# Reading a nanobody interface on a TrkA-C domain, one change at a time

## The starting design and how it sat

The target was a TrkA-C domain-containing protein from Prevotellaceae; such domains are best known from bacterial potassium transport systems. The binder was a nanobody of 120 residues. Every structure and every outcome below was computed, not measured at the bench, so whether any of these designs really binds is unknown.

Target sequence: MSSSWFIVLGEMSVLFICLYWYLQHNHERKFAVVIEHDSIEGLTLGKVEELISRRFVVREIRLADSSNCIVHPDDDTVLHHGDHLLIQARPHEIEPIIAFLGQRENTTK

Starting nanobody: QVQLVETGGGLVQAGGSLRLSCAASGNTFGIVITGWFRQAPGKQRELVAAIFSGGETGYADSVKGRFTISRDNTKGSVYLQMNSLKPEDTAVYYCAAIKRESKYDATRYWGRGTQVTVSS

Co-folded model of the target and the binder:
């Protein structure tokens, strides 16, 4: 009788660990990036996603002049040197996005 | 048009090294970024490393410290030195070049790919 209970508990523990690992692996993170590559000046968000074969979410852009901020920019938004992007991406996608766009800003919000 | 040819792929034991080369030909004026992508079976093609016209480089986190991208400006070739290879590095590796067509546009060109297989 008690051995059936232990088998069920073991199977549920394995499933829970697998689900936890899956959720941790696929959880999106937020990070800030400053556009520092002149090579991407003037390109749109949509074009950048095409060039790196990755879609990512930009929550906001603080323009280089710092007087304006674009919330929920669309794919037609043009990027300029010095713009600050708040990006939401999965952990395995973060470094290629940063490497293509520019320097990671140490912002936690 | 830009043509990209990769060389240097092959089979190597885990912990080993390979050096990939990418040669560009055709209308190469305006190439501002050259890089390497890889695609493992059943996965999306992913950026591994890039080198910009100003000499800046970028790497995926999984290859930092093991892979080095470089450019020979005399030959116009771009290289990927792959050290401390792991079985999870097994993929087809593609050279890519990004050419600015105008102030507002860029085109990406692909090579044919070269297979890299890392055995345990």
């Amino acid at each position: 009788m008690s051995s059936s209970w232990f088998i069920v508990l073991g199977e549920m523990s394995v499933l829970f660990i697998c689900l936890y690992w899956y959720l941790q692996h696929n959880h999106e993170r937020k990070f800030a990036v400053v556009i520092e590559h002149d090579s991407i000046e003037g390109l749109t968000l949509g074009k950048v996603e095409e060039l790196i074969s990755r879609r990512f979410v930009v929550r906001e852009i603080r323009l280089a002049d710092s007087s304006n901020c674009i919330v929920h920019p669309d794919d037609d938004t043009v990027l300029h040197h010095g713009d600050h992007l708040l990006i939401q991406a999965r952990p395995h996608e973060i470094e290629p996005i940063i490497a293509f766009l520019g320097q990671r800003e140490n912002t936690t919000k | 048009q830009v043509q990209l040819v990769e060389t240097g792929g092959g089979l190597v034991q885990a912990g080993g090294s390979l050096r990939l080369s990418c040669a560009a030909s055709g209308n190469t004026f305006g190439i501002v970024i050259t890089g390497w992508f890889r695609q493992a079976p059943g996965k999306q093609r992913e950026l591994v490393a890039a080198i910009f016209s100003g000499g800046e480089t970028g790497y995926a986190d999984s290859v930092k410290g093991r892979f080095t991208i470089s450019r020979d400006n005399t030959k116009g070739s771009v290289y990927l030195q792959m050290n401390s290879l792991k079985p999870e590095d097994t993929a087809v590796y593609y050279c890519a070049a990004i050419k600015r067509e105008s102030k507002y546009d860029a085109t990406r060109y692909w090579g044919r790919g070269t297979q890299v297989t890392v055995s345990s």

Residues are numbered sequentially along each chain, not by an antibody scheme.

In the modelled complex, the nanobody sat on a surface that mixed greasy patches with charge. From CDR1, binder V32 and I33 rested against target S39, and I33 also reached target F100. From CDR2, binder F52 covered target H37 and F100. CDR3 did the most varied work. Binder I98 lay against target L51 and F100, the side chains of binder R100 and R108 hydrogen-bonded to the target's backbone, and binder D105 formed a salt bridge with target K47. In the framework, binder K64 paired with target E95, while binder D61 sat close to that same acid with a like charge.

This design was the first current lead. Each step altered the current lead, and a variant replaced it only if it came out ahead.

## CDR2 and CDR3 over the helices

Step 1 made three changes, Y59I + I98T + D105L. The variant strongly underperformed the current lead in silico, so the starting design stayed. Before the changes, binder I98 lay against target L51 and F100, D105 paired with target K47, and Y59 lightly brushed target E95 and A99. Afterward the model gave no reliable placement. Leucine cannot carry the charge that met K47, and threonine is more polar than isoleucine, so either loss may have contributed, but the step could not separate them.

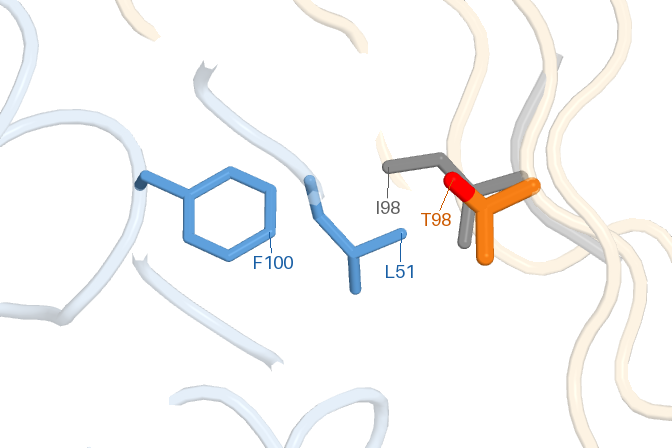
I98T laid onto the earlier design's pose, with the old side chain gray, the new one orange and target residues L51 and F100 blue. Throughout, dashed lines are the polar contacts of just the one model drawn; some don't hold up in repeat predictions, and the text doesn't count them.

Step 2 made one change in CDR2, F52I. It was a poorer predicted binder than the current lead, by a plain margin, and the lead stayed. Binder F52 had covered target H37 and F100, both aromatic-ringed residues. Isoleucine is still greasy but has no ring, which probably suited this pair less well. The variant's own contacts could not be read with confidence.

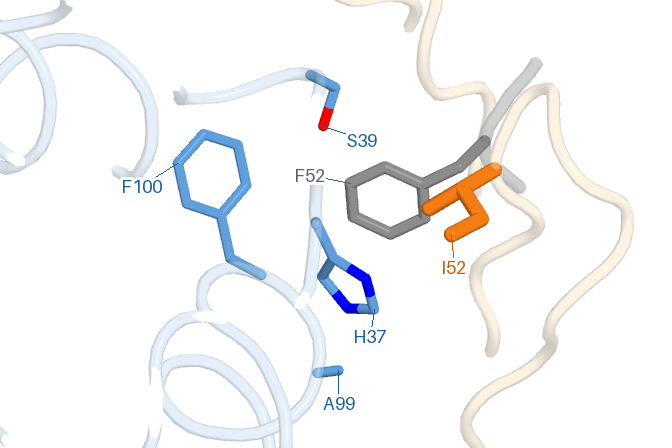
F52I in CDR2, with target residues H37, S39, A99 and F100.

Step 3 combined G58V + K103T + D105E. It underperformed by a large margin in silico, and the starting design was kept. Binder G58 had only grazed target A99, K103 had only grazed target E41 and G42, and D105 held the salt bridge to target K47. Glutamate keeps the negative charge but is longer, so charge alone evidently did not rescue the trio. Which change did the harm was left open, as the new pose was unreliable.

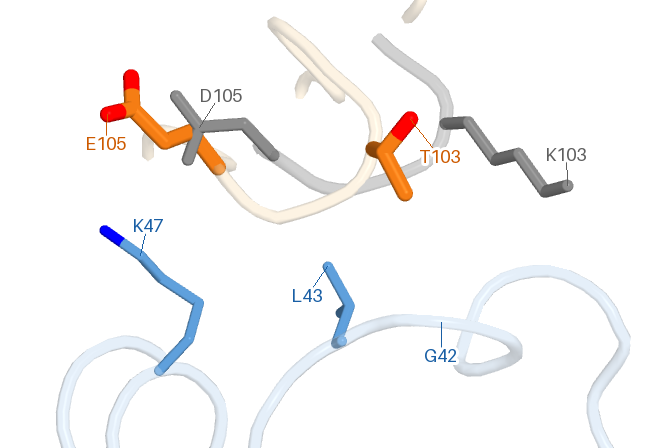
D105E and K103T in CDR3, with target residues G42, L43 and K47.

## The outer part of CDR3

Step 4 changed a single CDR3 residue, Y104F. This variant outperformed the starting design in silico and became the current lead. Residue 104 itself touched target G42 and L43 only lightly, both before and after. The gains appeared elsewhere: binder L47 now lay against target A99, A60 against target E95, and D61 formed a salt bridge with target R104. Phenylalanine lacks tyrosine's polar hydroxyl, which may suit a spot beside glycine and leucine, though the local contacts did not show it.

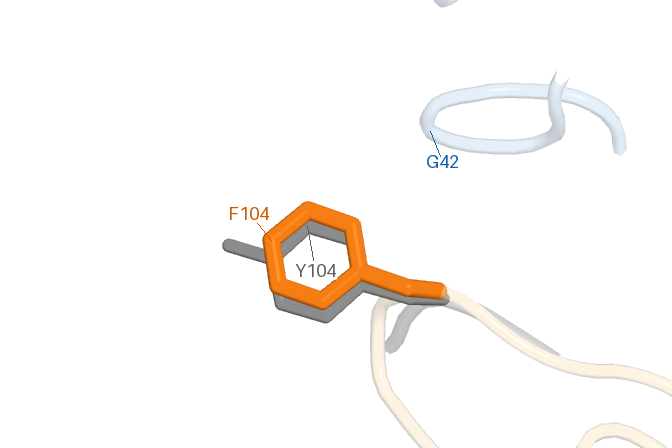
Y104F in CDR3, with target residue G42.

Step 5 tested the same position again with F104V. Against the new lead it was a poorer predicted binder, by a plain margin, and F104 was retained. Valine kept the light touch on target G42 and L43. What disappeared was at the framework edge: the contact of binder A60 with target E95, the salt bridge of D61 with target R104, and the backbone hydrogen bond of S62 to E95. Valine is smaller and has no ring, so the larger aromatic probably supported the pose better.

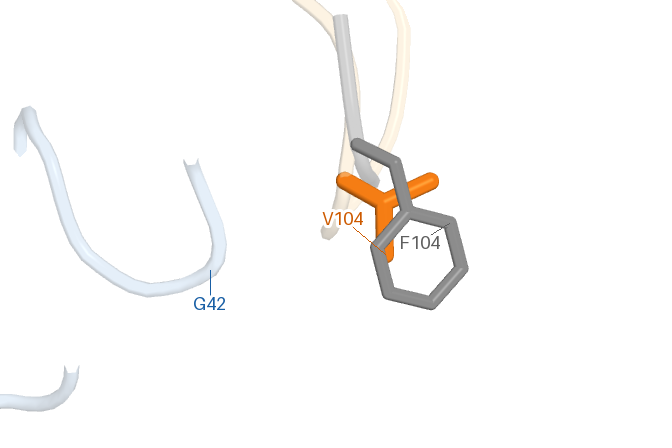
F104V in CDR3, with target residue G42.

Step 6 made the change E101S, also in CDR3. It outperformed the current lead in silico and replaced it, so the lead now carried Y104F and E101S. Neither glutamate nor serine had a steady contact with the target. Elsewhere, binder A106 gained a contact with target L51, while D61 no longer lay against target E95. The swap removed a negative charge, but the contacts did not show why that helped.

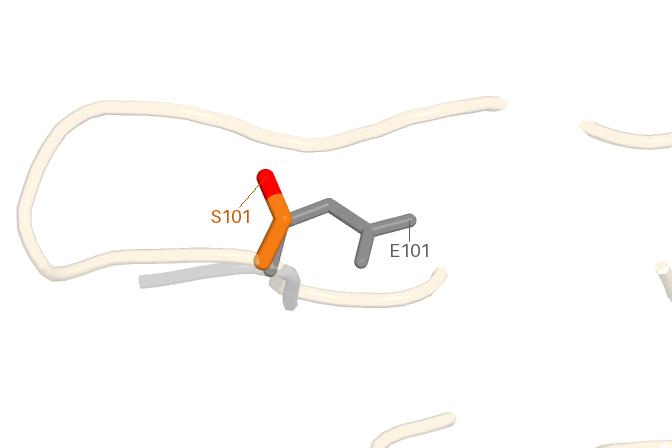
E101S in CDR3, where no target residue is close enough to be drawn.

## The CDR2 edge and the far end of CDR3

Step 7 put a large charged side chain at a small position, G58R. It fell far behind the current lead in silico, and the lead stayed. Binder G58 had only brushed target A99. Arginine is much bulkier and positively charged, so crowding was a likely cause, but the variant had no dependable pose in which to check it.

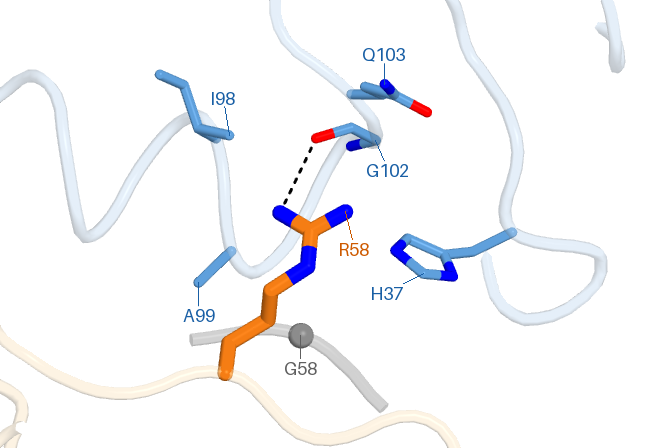
G58R in CDR2, with target residues H37, I98, A99, G102 and Q103.

Step 8 combined Y59R + A106L + R108Y. The result was a much poorer predicted binder, and the lead was unchanged. In the lead, the backbone of binder A106 hydrogen-bonded to target K47 and its small side chain sat against L51. Binder R108 reached the backbone of target E50 and L51, and also bonded to S53. Tyrosine lacks arginine's charge, and leucine is larger than alanine; either could have mattered, as could Y59R. The model could not settle where the variant sat.

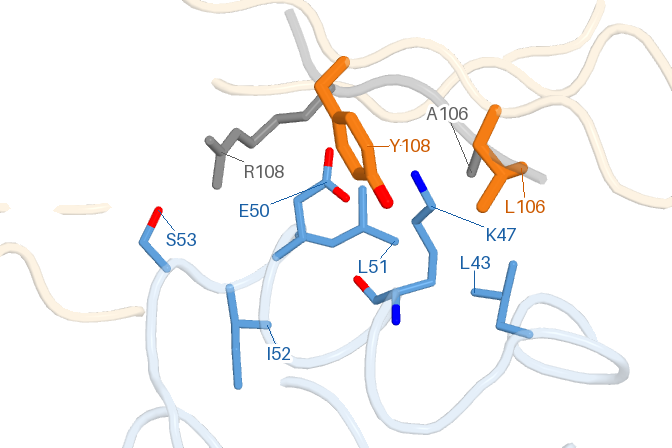
R108Y and A106L laid onto the earlier design's pose, with target residues L43, K47, E50, L51, I52 and S53.

Step 9 brought together E56S + I98V + R108Q. It too trailed the current lead by a large margin in silico, and nothing was carried forward. Binder E56 had touched target H37 only lightly, I98 lay against target L51 and F100, and R108 held its bonds to E50, L51 and S53. Glutamine is polar but uncharged and shorter than arginine, which perhaps weakened that anchor. Valine stayed greasy but was smaller. With no trustworthy pose, the share of each change was unknown.

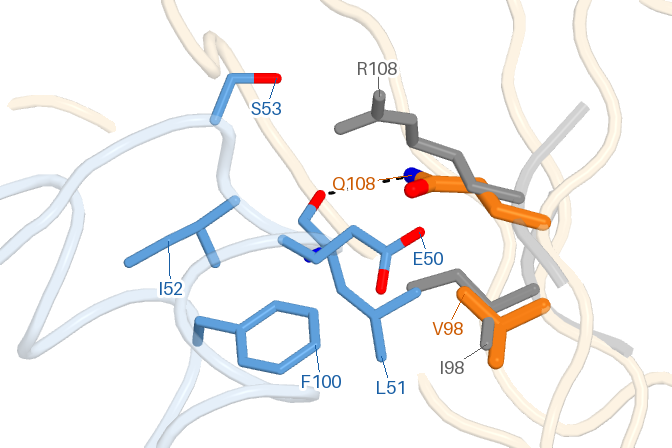
R108Q and I98V in CDR3, with target residues E50, L51, I52, S53 and F100.

## CDR1 and CDR2 beside A99 and F100

Step 10 made one change in CDR1, I33N. The variant strongly underperformed in silico, and the lead kept its isoleucine. Binder I33 had rested against target S39 and F100. Asparagine is polar, and a greasy partner for the F100 ring was probably what this spot needed. No confident placement was found for the variant.

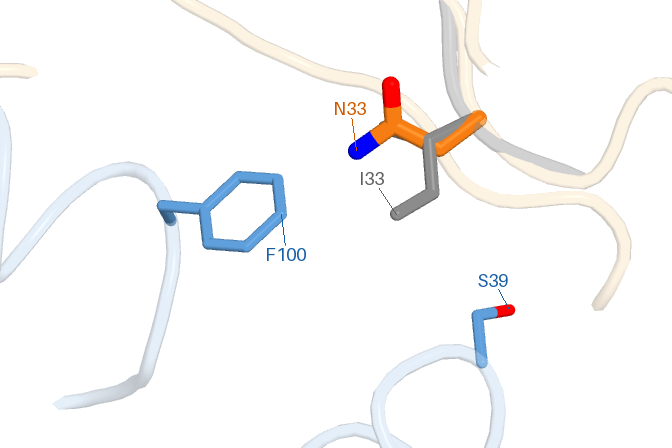
I33N in CDR1 laid onto the earlier design's pose, with target residues S39 and F100.

Step 11 returned to the glycine in CDR2 with the smallest possible addition of a side chain, G58A. Even so, it was a far poorer predicted binder than the current lead, which stayed. The glycine had merely grazed target A99. Alanine adds neither charge nor much bulk, so the result suggested very little tolerance for any side chain here, though the pose was again too uncertain to show a clash.

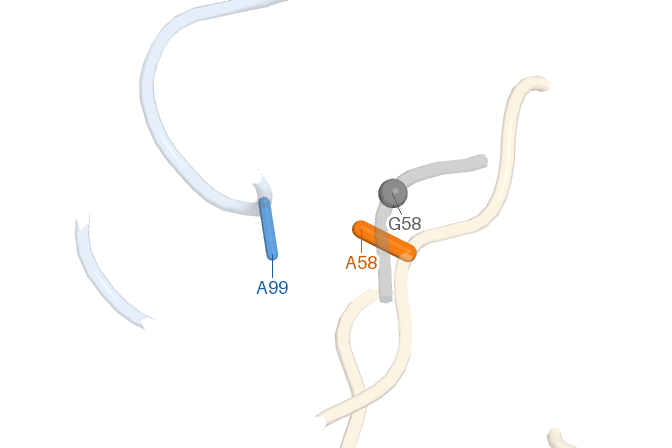
G58A in CDR2, with target residue A99.

Step 12 tested Y59R on its own. It came out far behind the current lead in silico, so Y59 remained. Here a pose could be read. Tyrosine had brushed target I98 and A99, and arginine brushed only A99. Binder D61 lost its salt bridge with target R104 but gained contact with target E95, and binder F104 no longer rested on target G42. A charged side chain was probably a poor match for the greasy I98 and A99, though such light contacts hardly accounted for so large a drop.

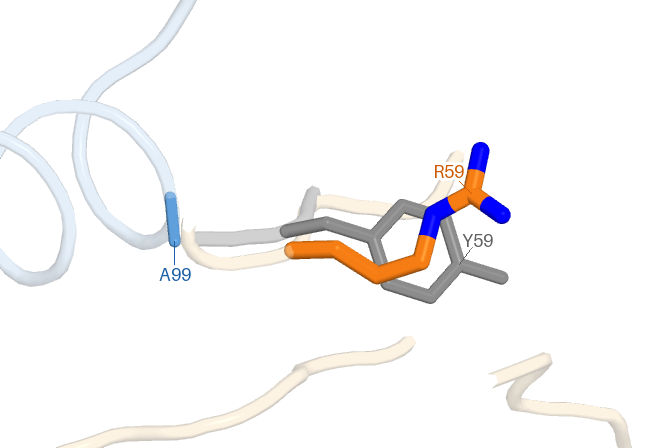
Y59R in CDR2, with target residue A99.

## R100 and the S39 to L43 stretch

Step 13 changed a CDR3 arginine, R100N. It underperformed the current lead by a wide margin in silico, and the lead held. The side chain of binder R100 had hydrogen-bonded to the backbone of target S39 and E41 and lain against L43. Asparagine can also hydrogen-bond, but it is shorter and uncharged, so it probably could not cover the same ground. The variant's position was not resolved reliably.

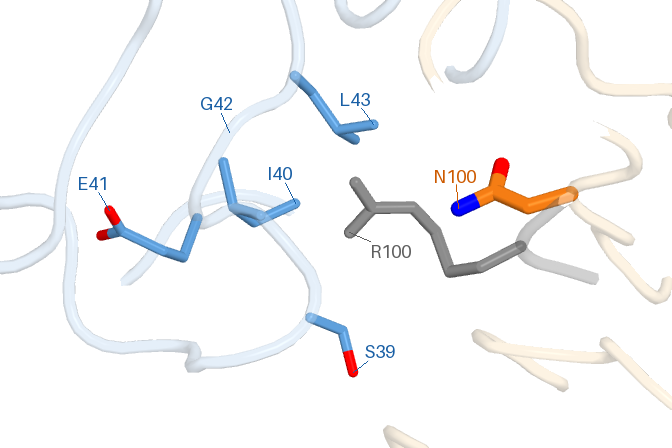
R100N in CDR3, with target residues S39, I40, E41, G42 and L43.

Step 14 tried a smaller polar residue at the same place, R100S. This was again a much poorer predicted binder, and R100 stayed in the lead. The contacts at stake were the same: the backbone of target S39 and E41, plus L43. Serine is shorter still, which fits the idea that reach mattered here as well as polarity. Once more, the model offered no firm pose.

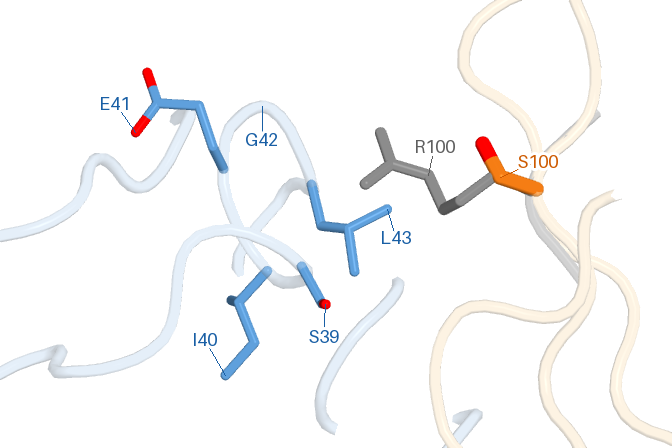
R100S in CDR3 laid onto the earlier design's pose, with target residues S39, I40, E41, G42 and L43.

Step 15 went back across to CDR2 with G58L. The outcome was a large loss in silico against the current lead, which was kept. Leucine is greasy, as is much of the surface around target A99, yet that did not compensate. Its bulk was the likelier problem, although no dependable pose was available to confirm it.

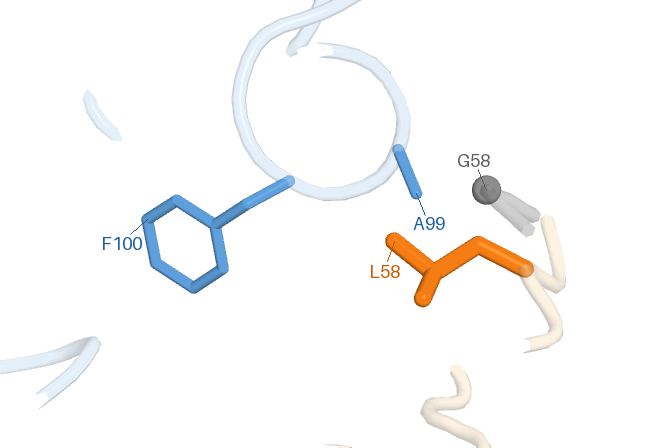
G58L in CDR2, with target residues A99 and F100.

Step 16 combined I33N + R100L + F104Q. The trio strongly underperformed in silico, leaving the lead as it was. Binder I33 had met target S39 and F100, R100 had bonded to the backbone of S39 and E41, and F104 had rested against target G42 and V78. The changes placed polar groups at two greasy positions and a greasy group at a polar one, a likely mismatch overall. The variant could not be placed reliably, and no single change could be blamed.

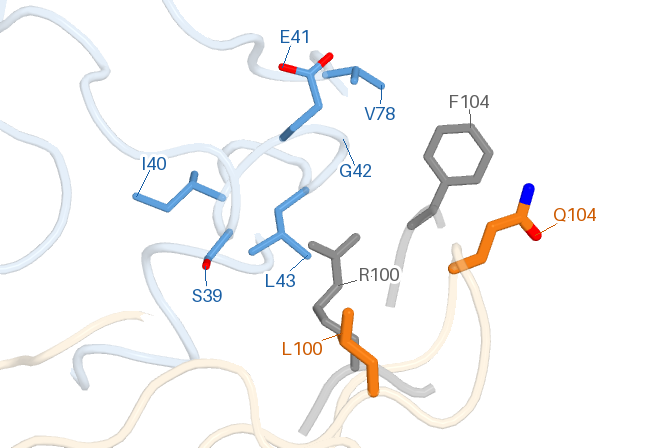
R100L and F104Q laid onto the earlier design's pose, with target residues S39, I40, E41, G42, L43 and V78.

## CDR1 away from the contact surface

Step 17 made three changes in CDR1, F29S + G30N + T34N. The variant was a better predicted binder than the current lead and took its place, with Y104F and E101S still aboard. None of the three positions had a steady target contact before or after. The one new contact was binder D61 lying against target E95. The contacts did not explain the gain, and the three changes were never separated.

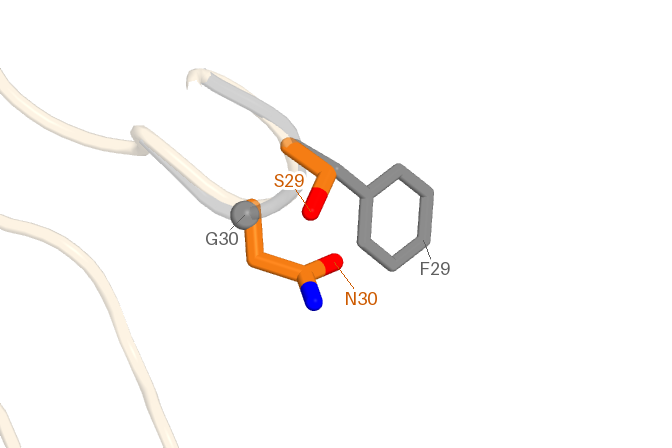
F29S and G30N in CDR1, where no target residue is close enough to be drawn.

## The design that came out ahead

The overall best was the variant from step 17, carrying F29S, G30N, T34N, E101S and Y104F. It outperformed the starting design by a large margin in silico, with moderate confidence in its modelled interface.

Final nanobody: QVQLVETGGGLVQAGGSLRLSCAASGNTSNIVINGWFRQAPGKQRELVAAIFSGGETGYADSVKGRFTISRDNTKGSVYLQMNSLKPEDTAVYYCAAIKRSSKFDATRYWGRGTQVTVSS

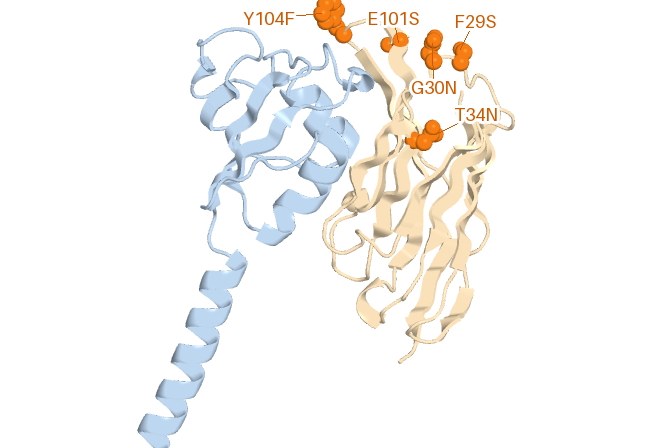
The whole final complex, with the target pale blue, the binder pale orange and the side chains that differ from the start shown as orange spheres.

## What this target wanted from a binder

The predictions favored greasy side chains around target F100. Binder I33 and F52 were each supported by a single-change test: asparagine at 33 cost a great deal, and isoleucine at 52 cost plainly. Binder I98 probably belonged with them, but it was only ever changed in company.

Along target S39 to L43, they favored arginine at binder position 100, since both asparagine and serine alone fell far short. Arginine at 108 and aspartate at 105, facing target E50 to S53 and K47, looked like useful anchors, but their changes always came in groups, so that advice is tentative.

At 104, phenylalanine did better than tyrosine or valine. At 58, glycine was the safe choice: alanine, leucine and arginine each lost heavily alone. Tyrosine at 59 was favored over arginine.

The changes that helped lay where target contact was light or absent, and the contacts did not fully explain them. The predictions therefore favored keeping the anchors, avoiding bulk at 58 and lost reach at 100, and exploring the positions around them.